Side-chain chemistry of a minibinder against a pilin assembly protein

A surface that mixes charged and hydrophobic groups poses a chemical problem: a binder must cover the hydrophobic parts without stripping water from charges that it cannot pair. The target here, a pilin assembly protein, presented such a surface, with acidic side chains, leucines, an arginine and exposed backbone spread across helices, strands and loops.

The target sequence was: MKIRDLVRHWEQSARGRLTSHRYSIPLDVETAARLAALHDLYPKRSVEELLGELVGSALEELEASFPYVKGNKVVATDEQGDPIYEDVGVTPRFLQLSRKYLHELTERDEQPSHS

The starting binder, a helical protein of 69 residues, was: QWLSAEESDRIGRAIVRAFRADPGFSAAPLTAHLRYMRSHALRTDDPDVERAYLNFRHRFFRALAERAQ

In silico complex, binder last:
Amino acid sequence: MKIRDLVRHWEQSARGRLTSHRYSIPLDVETAARLAALHDLYPKRSVEELLGELVGSALEELEASFPYVKGNKVVATDEQGDPIYEDVGVTPRFLQLSRKYLHELTERDEQPSHS
Amino acid sequence: QWLSAEESDRIGRAIVRAFRADPGFSAAPLTAHLRYMRSHALRTDDPDVERAYLNFRHRFFRALAERAQ
């Protein structure tokens, strides 16, 4: 695999499709003020774009913080030939839930007018 | 146009091997590949893809922990 091909694949995954679903969230005064200040520093991005990028980054950091919880089932081997055990912590559940809502949001955006 | 689960696993193992072999090797390629595999697992309802992602995630964090000691 050439580096150029790998970069292209990584860029493909970085392109998020926007949902038509919107959240309306109250912000405390300090958070709202910091967001407004950030927009003044980067005015070519809308406040909505900045917020979306911040939330996406925060969710990535949160997911990376989930501990691996070693189960009893061997599911693979590592580079040294040692067993990799199933993660019975939050990570696989969070992935499953995230996939569920990705499908639901995608279907909502693609549904014809029909109750 | 996703890489197959098999190709993603092959690339992931190669990146981790390079990271472990060279203390100066940046974690950035590992992070980028982790994000790629997570996106693939998220957007595809395929158990092989999900397993490949979770296995790479384990290898990645284990390699980081070993570097940190």

All structures and outcomes below were computed from a model, and although plausible, none was checked by experiment. Each mutant was made from the baseline, the best design so far, and compared with it. Mutations were carried forward only when they improved on that baseline.

The Y53Q mutant was predicted to bind far less strongly than the starting design. Tyr53, in the binder's third helix, had rested against target Leu95, and with glutamine there the model found no reliable binding arrangement. A flexible, polar amide was probably a poor substitute for an aromatic ring as cover for a leucine.

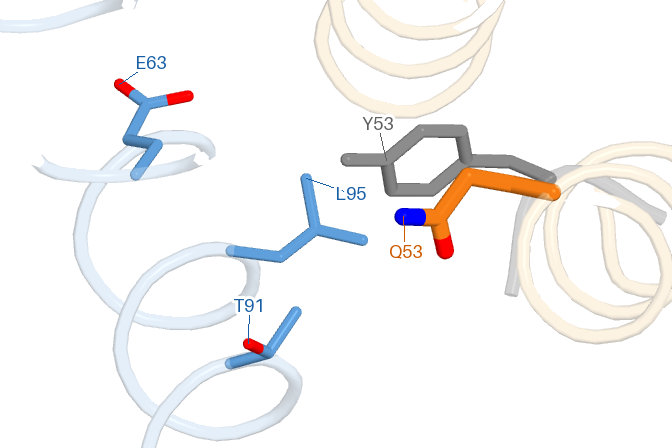
Y53Q near target Glu63, Thr91 and Leu95, with the old side chain in gray, the new one in orange and target residues in blue. Only one of the repeated predictions is pictured each time, with dashes for its possible hydrogen bonds; a bond that most other predictions lack is treated as absent in the text.

The main point about A41Y was that it weakened the predicted interaction. Ala41, in the binder's second helix, had touched target Leu95 while its backbone hydrogen-bonded to target Arg99. The mutant could not be placed with confidence, which suggested that this close approach left too little room for a ring.

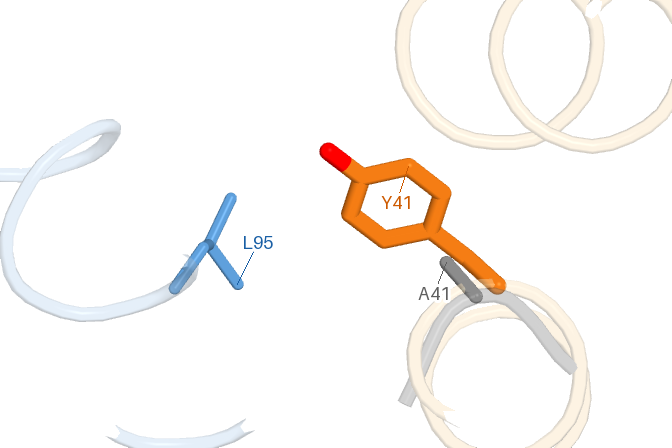
A41Y beside target Leu95.

What L42Q did to the binder was leave its predicted affinity about unchanged. Leu42, in the second helix, had packed against target Ser98, Arg99 and Leu102. Glutamine kept the contacts with Ser98 and Leu102, while Arg99 gained a salt bridge to binder Asp45, so a fully hydrophobic side chain seemed unnecessary.

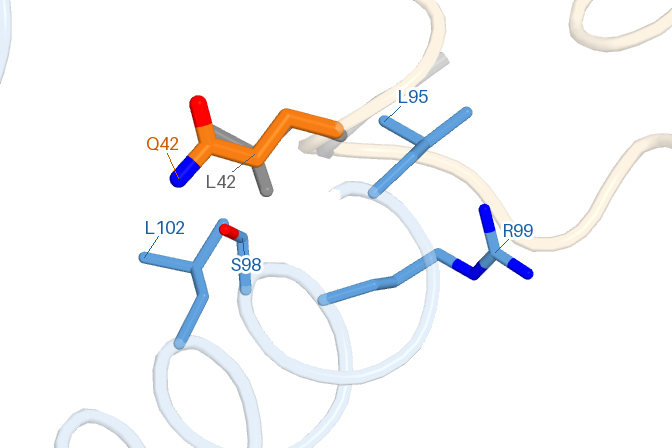
L42Q among target Leu95, Ser98, Arg99 and Leu102.

Computed affinity following R38Q turned out much the same. Arg38, in the binder's second helix, had formed salt bridges with target Glu60 and Glu63. Glutamine instead hydrogen-bonded to Glu63 and the backbone of Glu60, and these neutral interactions apparently served about as well.

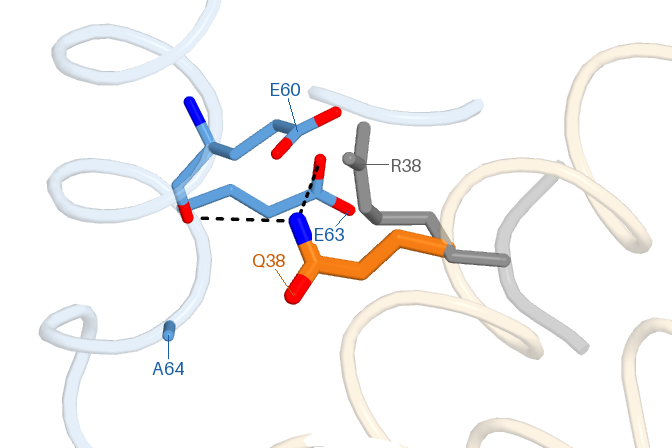
R38Q with target Glu60, Glu63 and Ala64.

When it came to A41K with E50D, predicted binding got far worse. Binder Ala41 and Glu50, the latter in the third helix, had both contacted target Leu95 and Arg99, and the mutant gave no dependable complex. A long, positive lysine might have crowded the site and repelled Arg99, but its effect could not be separated from that of shortening the acid.

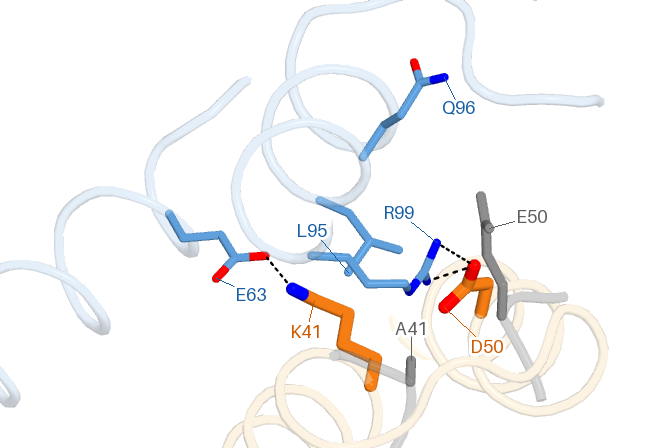
A41K and E50D near target Glu63, Leu95, Gln96 and Arg99.

For R62N, the prediction was no real difference. Arg62, in the binder's third helix, had made a salt bridge with target Asp78, whereas asparagine found no lasting partner. The bridge may have contributed little, as is common when charges can be satisfied by water instead.

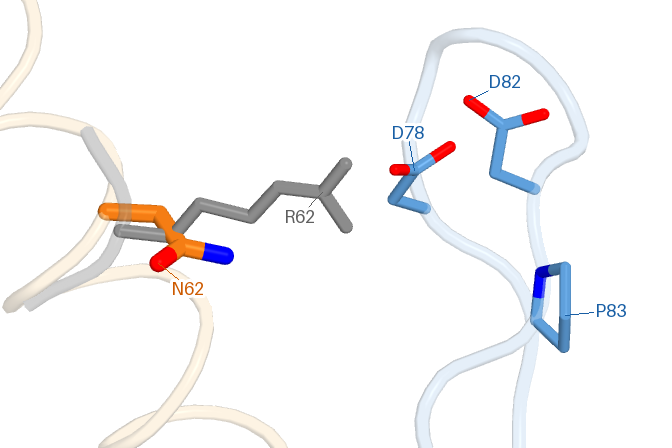
R62N near target Asp78, Asp82 and Pro83.

The L42F mutant was expected to bind about as strongly as the baseline. Phenylalanine lay against target Ser98, Arg99 and Leu102, just as leucine had. The surface seemed to accept the larger hydrophobic group without rewarding it.

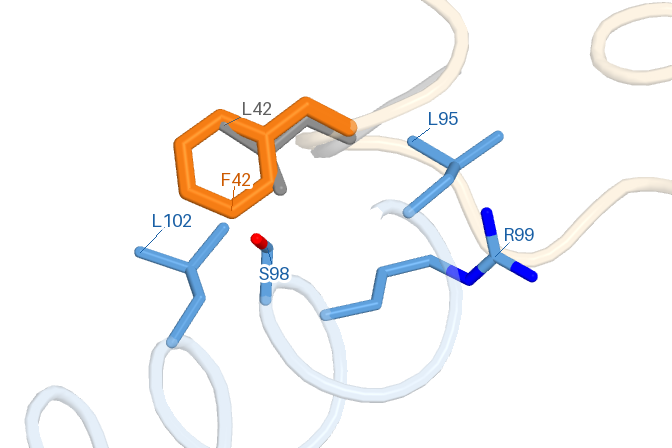
L42F with target Leu95, Ser98, Arg99 and Leu102.

The point to note about R10V with T44D was that the pair left the modelled interaction essentially alone. Neither arginine nor valine at position 10, in the binder's first helix, held a steady contact. In the loop at position 44, aspartate only grazed target Arg99, as threonine had, so the added negative charge was apparently poorly placed to pair with it.

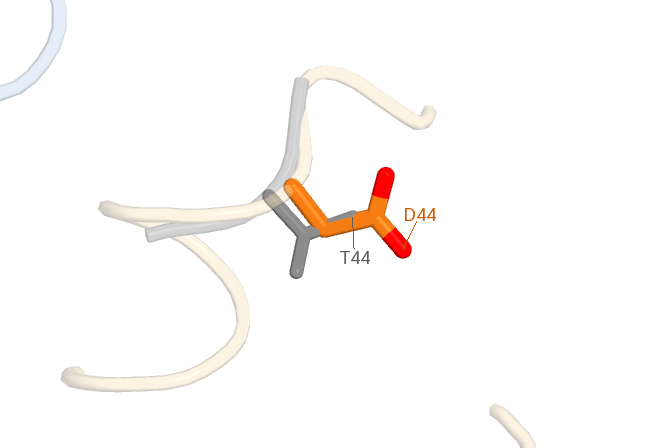
T44D, with no target residue near enough to be drawn.

The effect of Q1M was to keep predicted affinity about level. Gln1, at the binder's amino terminus, had only brushed target His9 and Gln12, and methionine made no persistent contact. There was probably little to lose at this end of the chain.

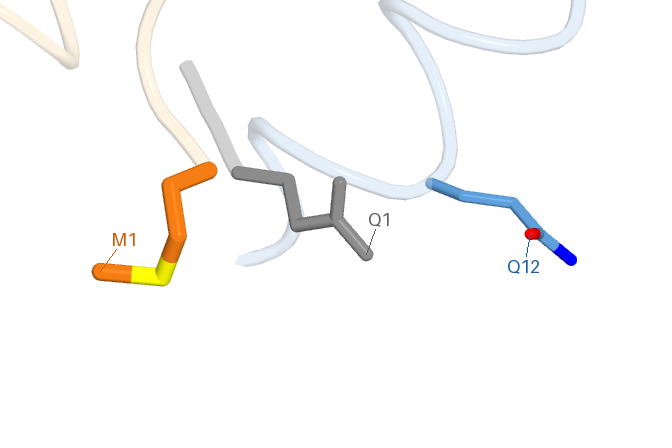
Q1M near target Gln12.

Predicted affinity following A41W turned out far lower. In place of alanine's close fit against target Leu95 and Arg99, there was no trustworthy arrangement at all. Every mutant with a larger residue at binder position 41 had fared worse, consistent with a strict limit on space.

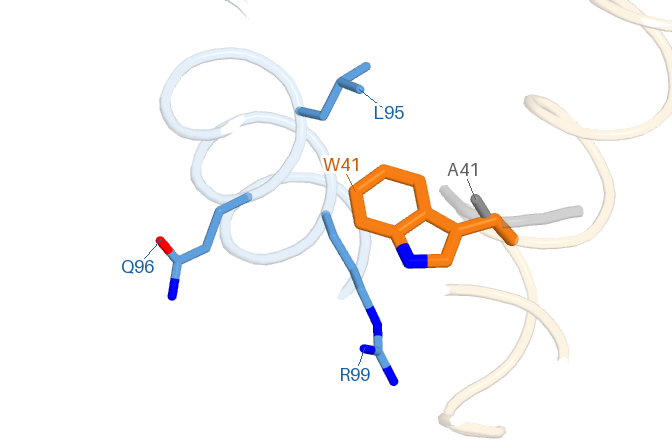
A41W beside target Leu95, Gln96 and Arg99.

In the case of I15L, modelled binding got better, and this mutant became the baseline. Ile15, in the binder's first helix, had scarcely reached target Trp10, and leucine had no stable target contact. Elsewhere, the backbone of binder Thr44 gained a hydrogen bond to target Arg99, while binder Ile11 and Tyr36 lost their packing on target Met1 and Trp10, respectively. These contacts did not clearly explain the gain, although leucine's greater preference for helices may have helped.

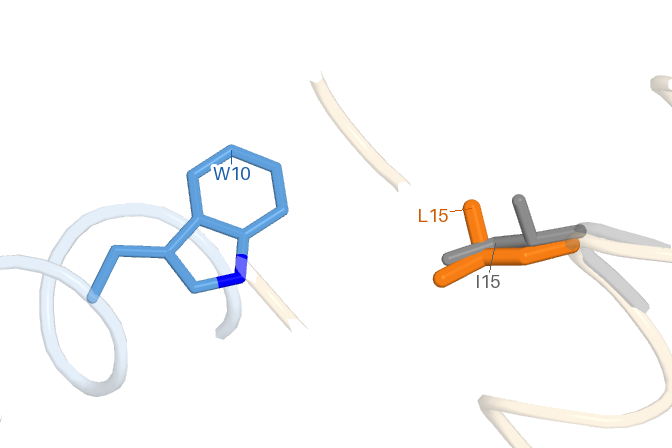
I15L near target Trp10.

For L42Y, the prediction was weaker binding. Tyrosine retained the packing that leucine made in this baseline on target Leu95 and Ser98, and added a hydrogen bond to target Glu63. However, binder Tyr53 lost its own bond to Glu63, and binder Thr44 lost its backbone bond to target Arg99. Since phenylalanine had been tolerated in the earlier baseline, competition from the hydroxyl group seemed a likelier cause than ring size.

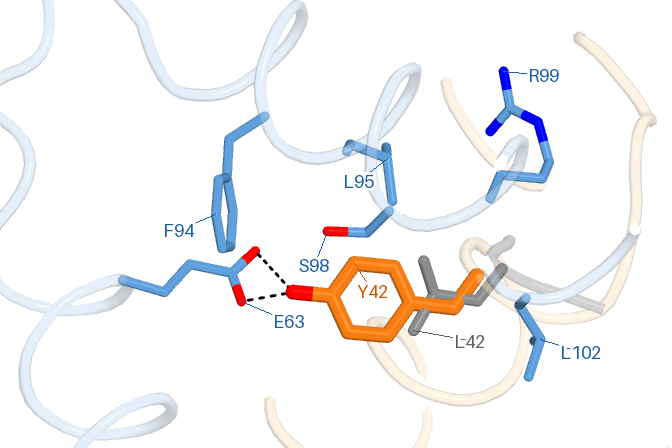
L42Y among target Glu63, Phe94, Leu95, Ser98, Arg99 and Leu102.

The mutant combining E50D and R62K was predicted to bind more strongly, and both mutations joined I15L in the baseline. Each shortened a side chain in the third helix while preserving its charge. Binder Asp50 kept the packing on target Leu95 and the salt bridge to Arg99 but lacked glutamate's hydrogen bond to Gln96, and binder Lys62 kept the bridge to target Asp78. Binder Asp45 also gained a bridge to Arg99. The charged groups may have fitted together better, though neither mutation could be credited alone.

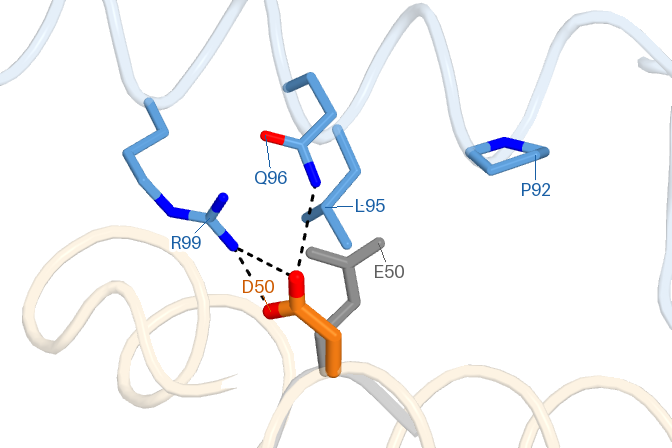
E50D with target Pro92, Leu95, Gln96 and Arg99.

The main point about F61Y was that it left the predicted interaction much as it was. Both rings, projecting from the binder's third helix, lay against target Ala64. The added hydroxyl found no hydrogen-bonding partner on the target and appeared to be merely tolerated.

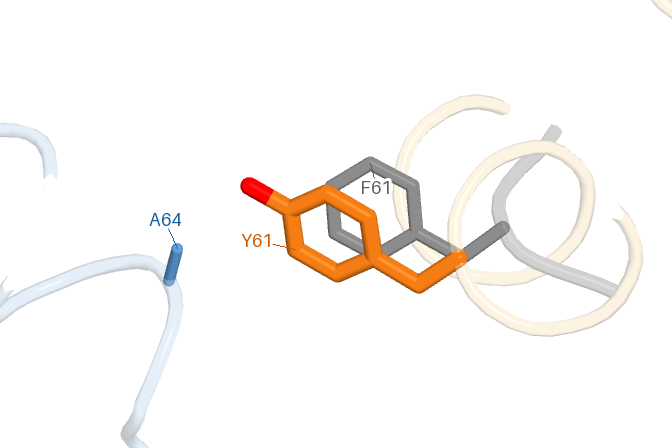
F61Y beside target Ala64.

What L34D with D50E did was lower predicted affinity sharply. Binder position 34, in the second helix, had no steady target contact before or after, and glutamate at position 50 still engaged target Leu95 and Arg99. Binder Leu42, however, lost its packing on Leu95, and binder Asp45 its bridge to Arg99. Exchanging a leucine for a charged residue that is poor in helices could have disturbed the binder's fold, but the two mutations were not tested apart.

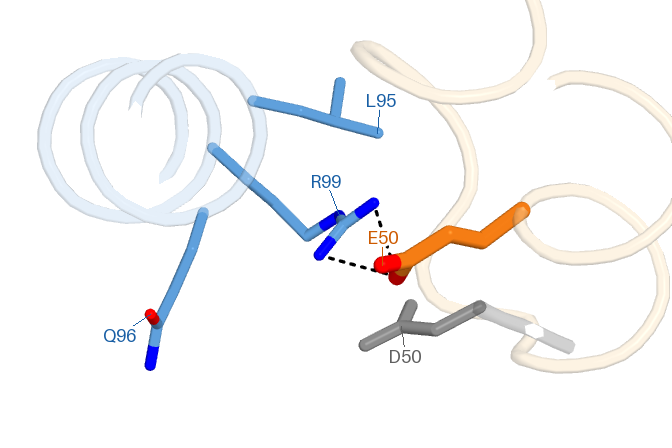
D50E near target Leu95, Gln96 and Arg99.

Computed affinity following L42S with R59F turned out about unchanged. Serine at binder position 42 only skimmed target Leu95, Ser98 and Arg99, where leucine had packed. In the third helix, phenylalanine gave up the hydrogen bond from binder Arg59 to the backbone of target Thr77, but stayed against target Ile84 and reached Asp78. Either both mutations were nearly neutral or their effects cancelled.

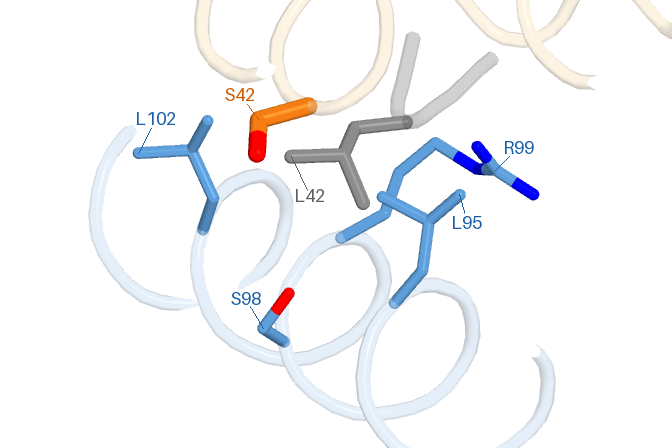
L42S with target Leu95, Ser98, Arg99 and Leu102.

When it came to N55Y with H58W, both in the third helix, predicted binding got far worse. Tyrosine packed on target Val75, Ala76 and Ile84, which asparagine had hardly touched, and hydrogen-bonded to the Val75 backbone. Tryptophan kept histidine's contacts with target Tyr68 and Ile84. Yet binder Arg51 lost its contact with Val75, and binder Arg59 lost its hold on target Thr77 and Ile84. One or both bulky rings probably made room by displacing their neighbors.

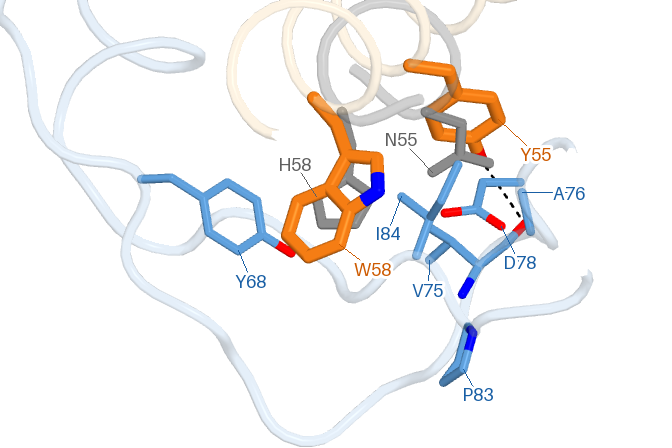
N55Y and H58W among target Tyr68, Val75, Ala76, Asp78, Pro83 and Ile84.

For D50S, the prediction was no appreciable difference. Serine made only glancing contact with target Leu95 and Arg99, giving up aspartate's packing and salt bridge. Binder Asp45 still paired with Arg99, which may have made another acid there dispensable.

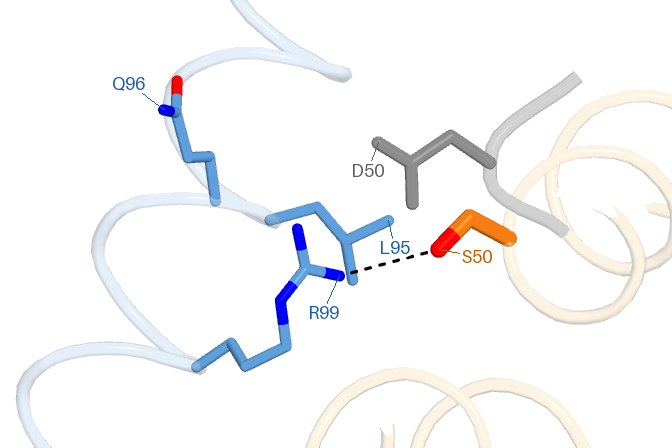
D50S near target Leu95, Gln96 and Arg99.

The R59M mutant was predicted to bind more strongly, and the mutation was retained. Methionine lost arginine's hydrogen bond to the backbone of target Thr77 but packed against target Asp78 and Glu79 as well as Ile84. In the binder's first helix, Arg13 now bonded to the backbone of Thr77 and Asp78, and Val16 settled against Glu79. A flexible, uncharged side chain may have covered this surface while allowing another arginine to approach and satisfy the backbone.

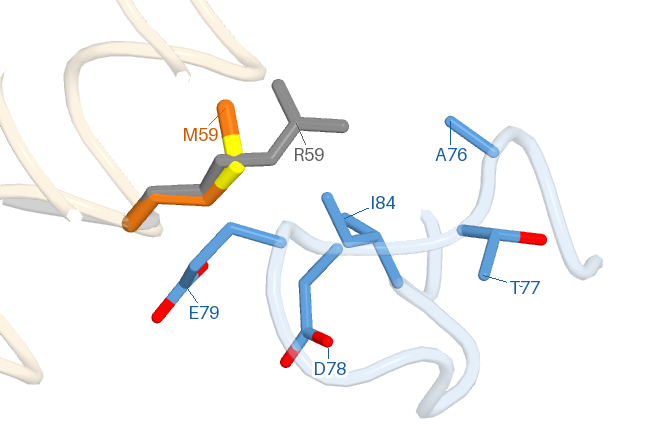
R59M with target Ala76, Thr77, Asp78, Glu79 and Ile84.

The best design of the series carried I15L, E50D, R59M and R62K. Its interface was modelled with confidence, and it was predicted to bind far better than the starting design.

Its sequence was: QWLSAEESDRIGRALVRAFRADPGFSAAPLTAHLRYMRSHALRTDDPDVDRAYLNFRHMFFKALAERAQ

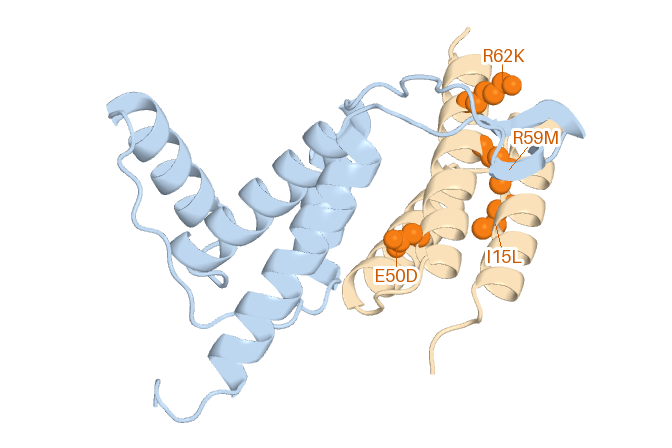
The whole final complex, with the target in pale blue, the binder in pale orange and the side chains that differ from the start as orange spheres.

Taken together, the predictions favored a close fit against the target helix bearing Leu95 and Arg99, with a small alanine at binder position 41 and an aromatic tyrosine at 53. Binder Asp45 and Asp50 paired with Arg99, although serine also served at 50. Position 42 accepted leucine, phenylalanine or glutamine. Nearby, binder Arg35 and Arg38 met the acidic patch of target Glu60 and Glu63, and a neutral hydrogen-bond donor sufficed at 38. Binder Arg57, which was never varied, bonded to target Thr91 and the backbone of Glu63 and Phe66.

Along the target stretch from Val75 to Ile84, the predictions favored methionine at binder position 59, with Arg13 supplying the bonds to the target backbone and the modestly sized Asn55 and His58 left in place. Lysine at 62, introduced together with Asp50, faced target Asp78, and leucine was preferred to isoleucine at binder position 15. The changes to avoid, according to the model, were bulk at 41, glutamine at 53, tyrosine at 42, large rings at 55 and 58 together, and, with less certainty as to cause, an acid in place of binder Leu34.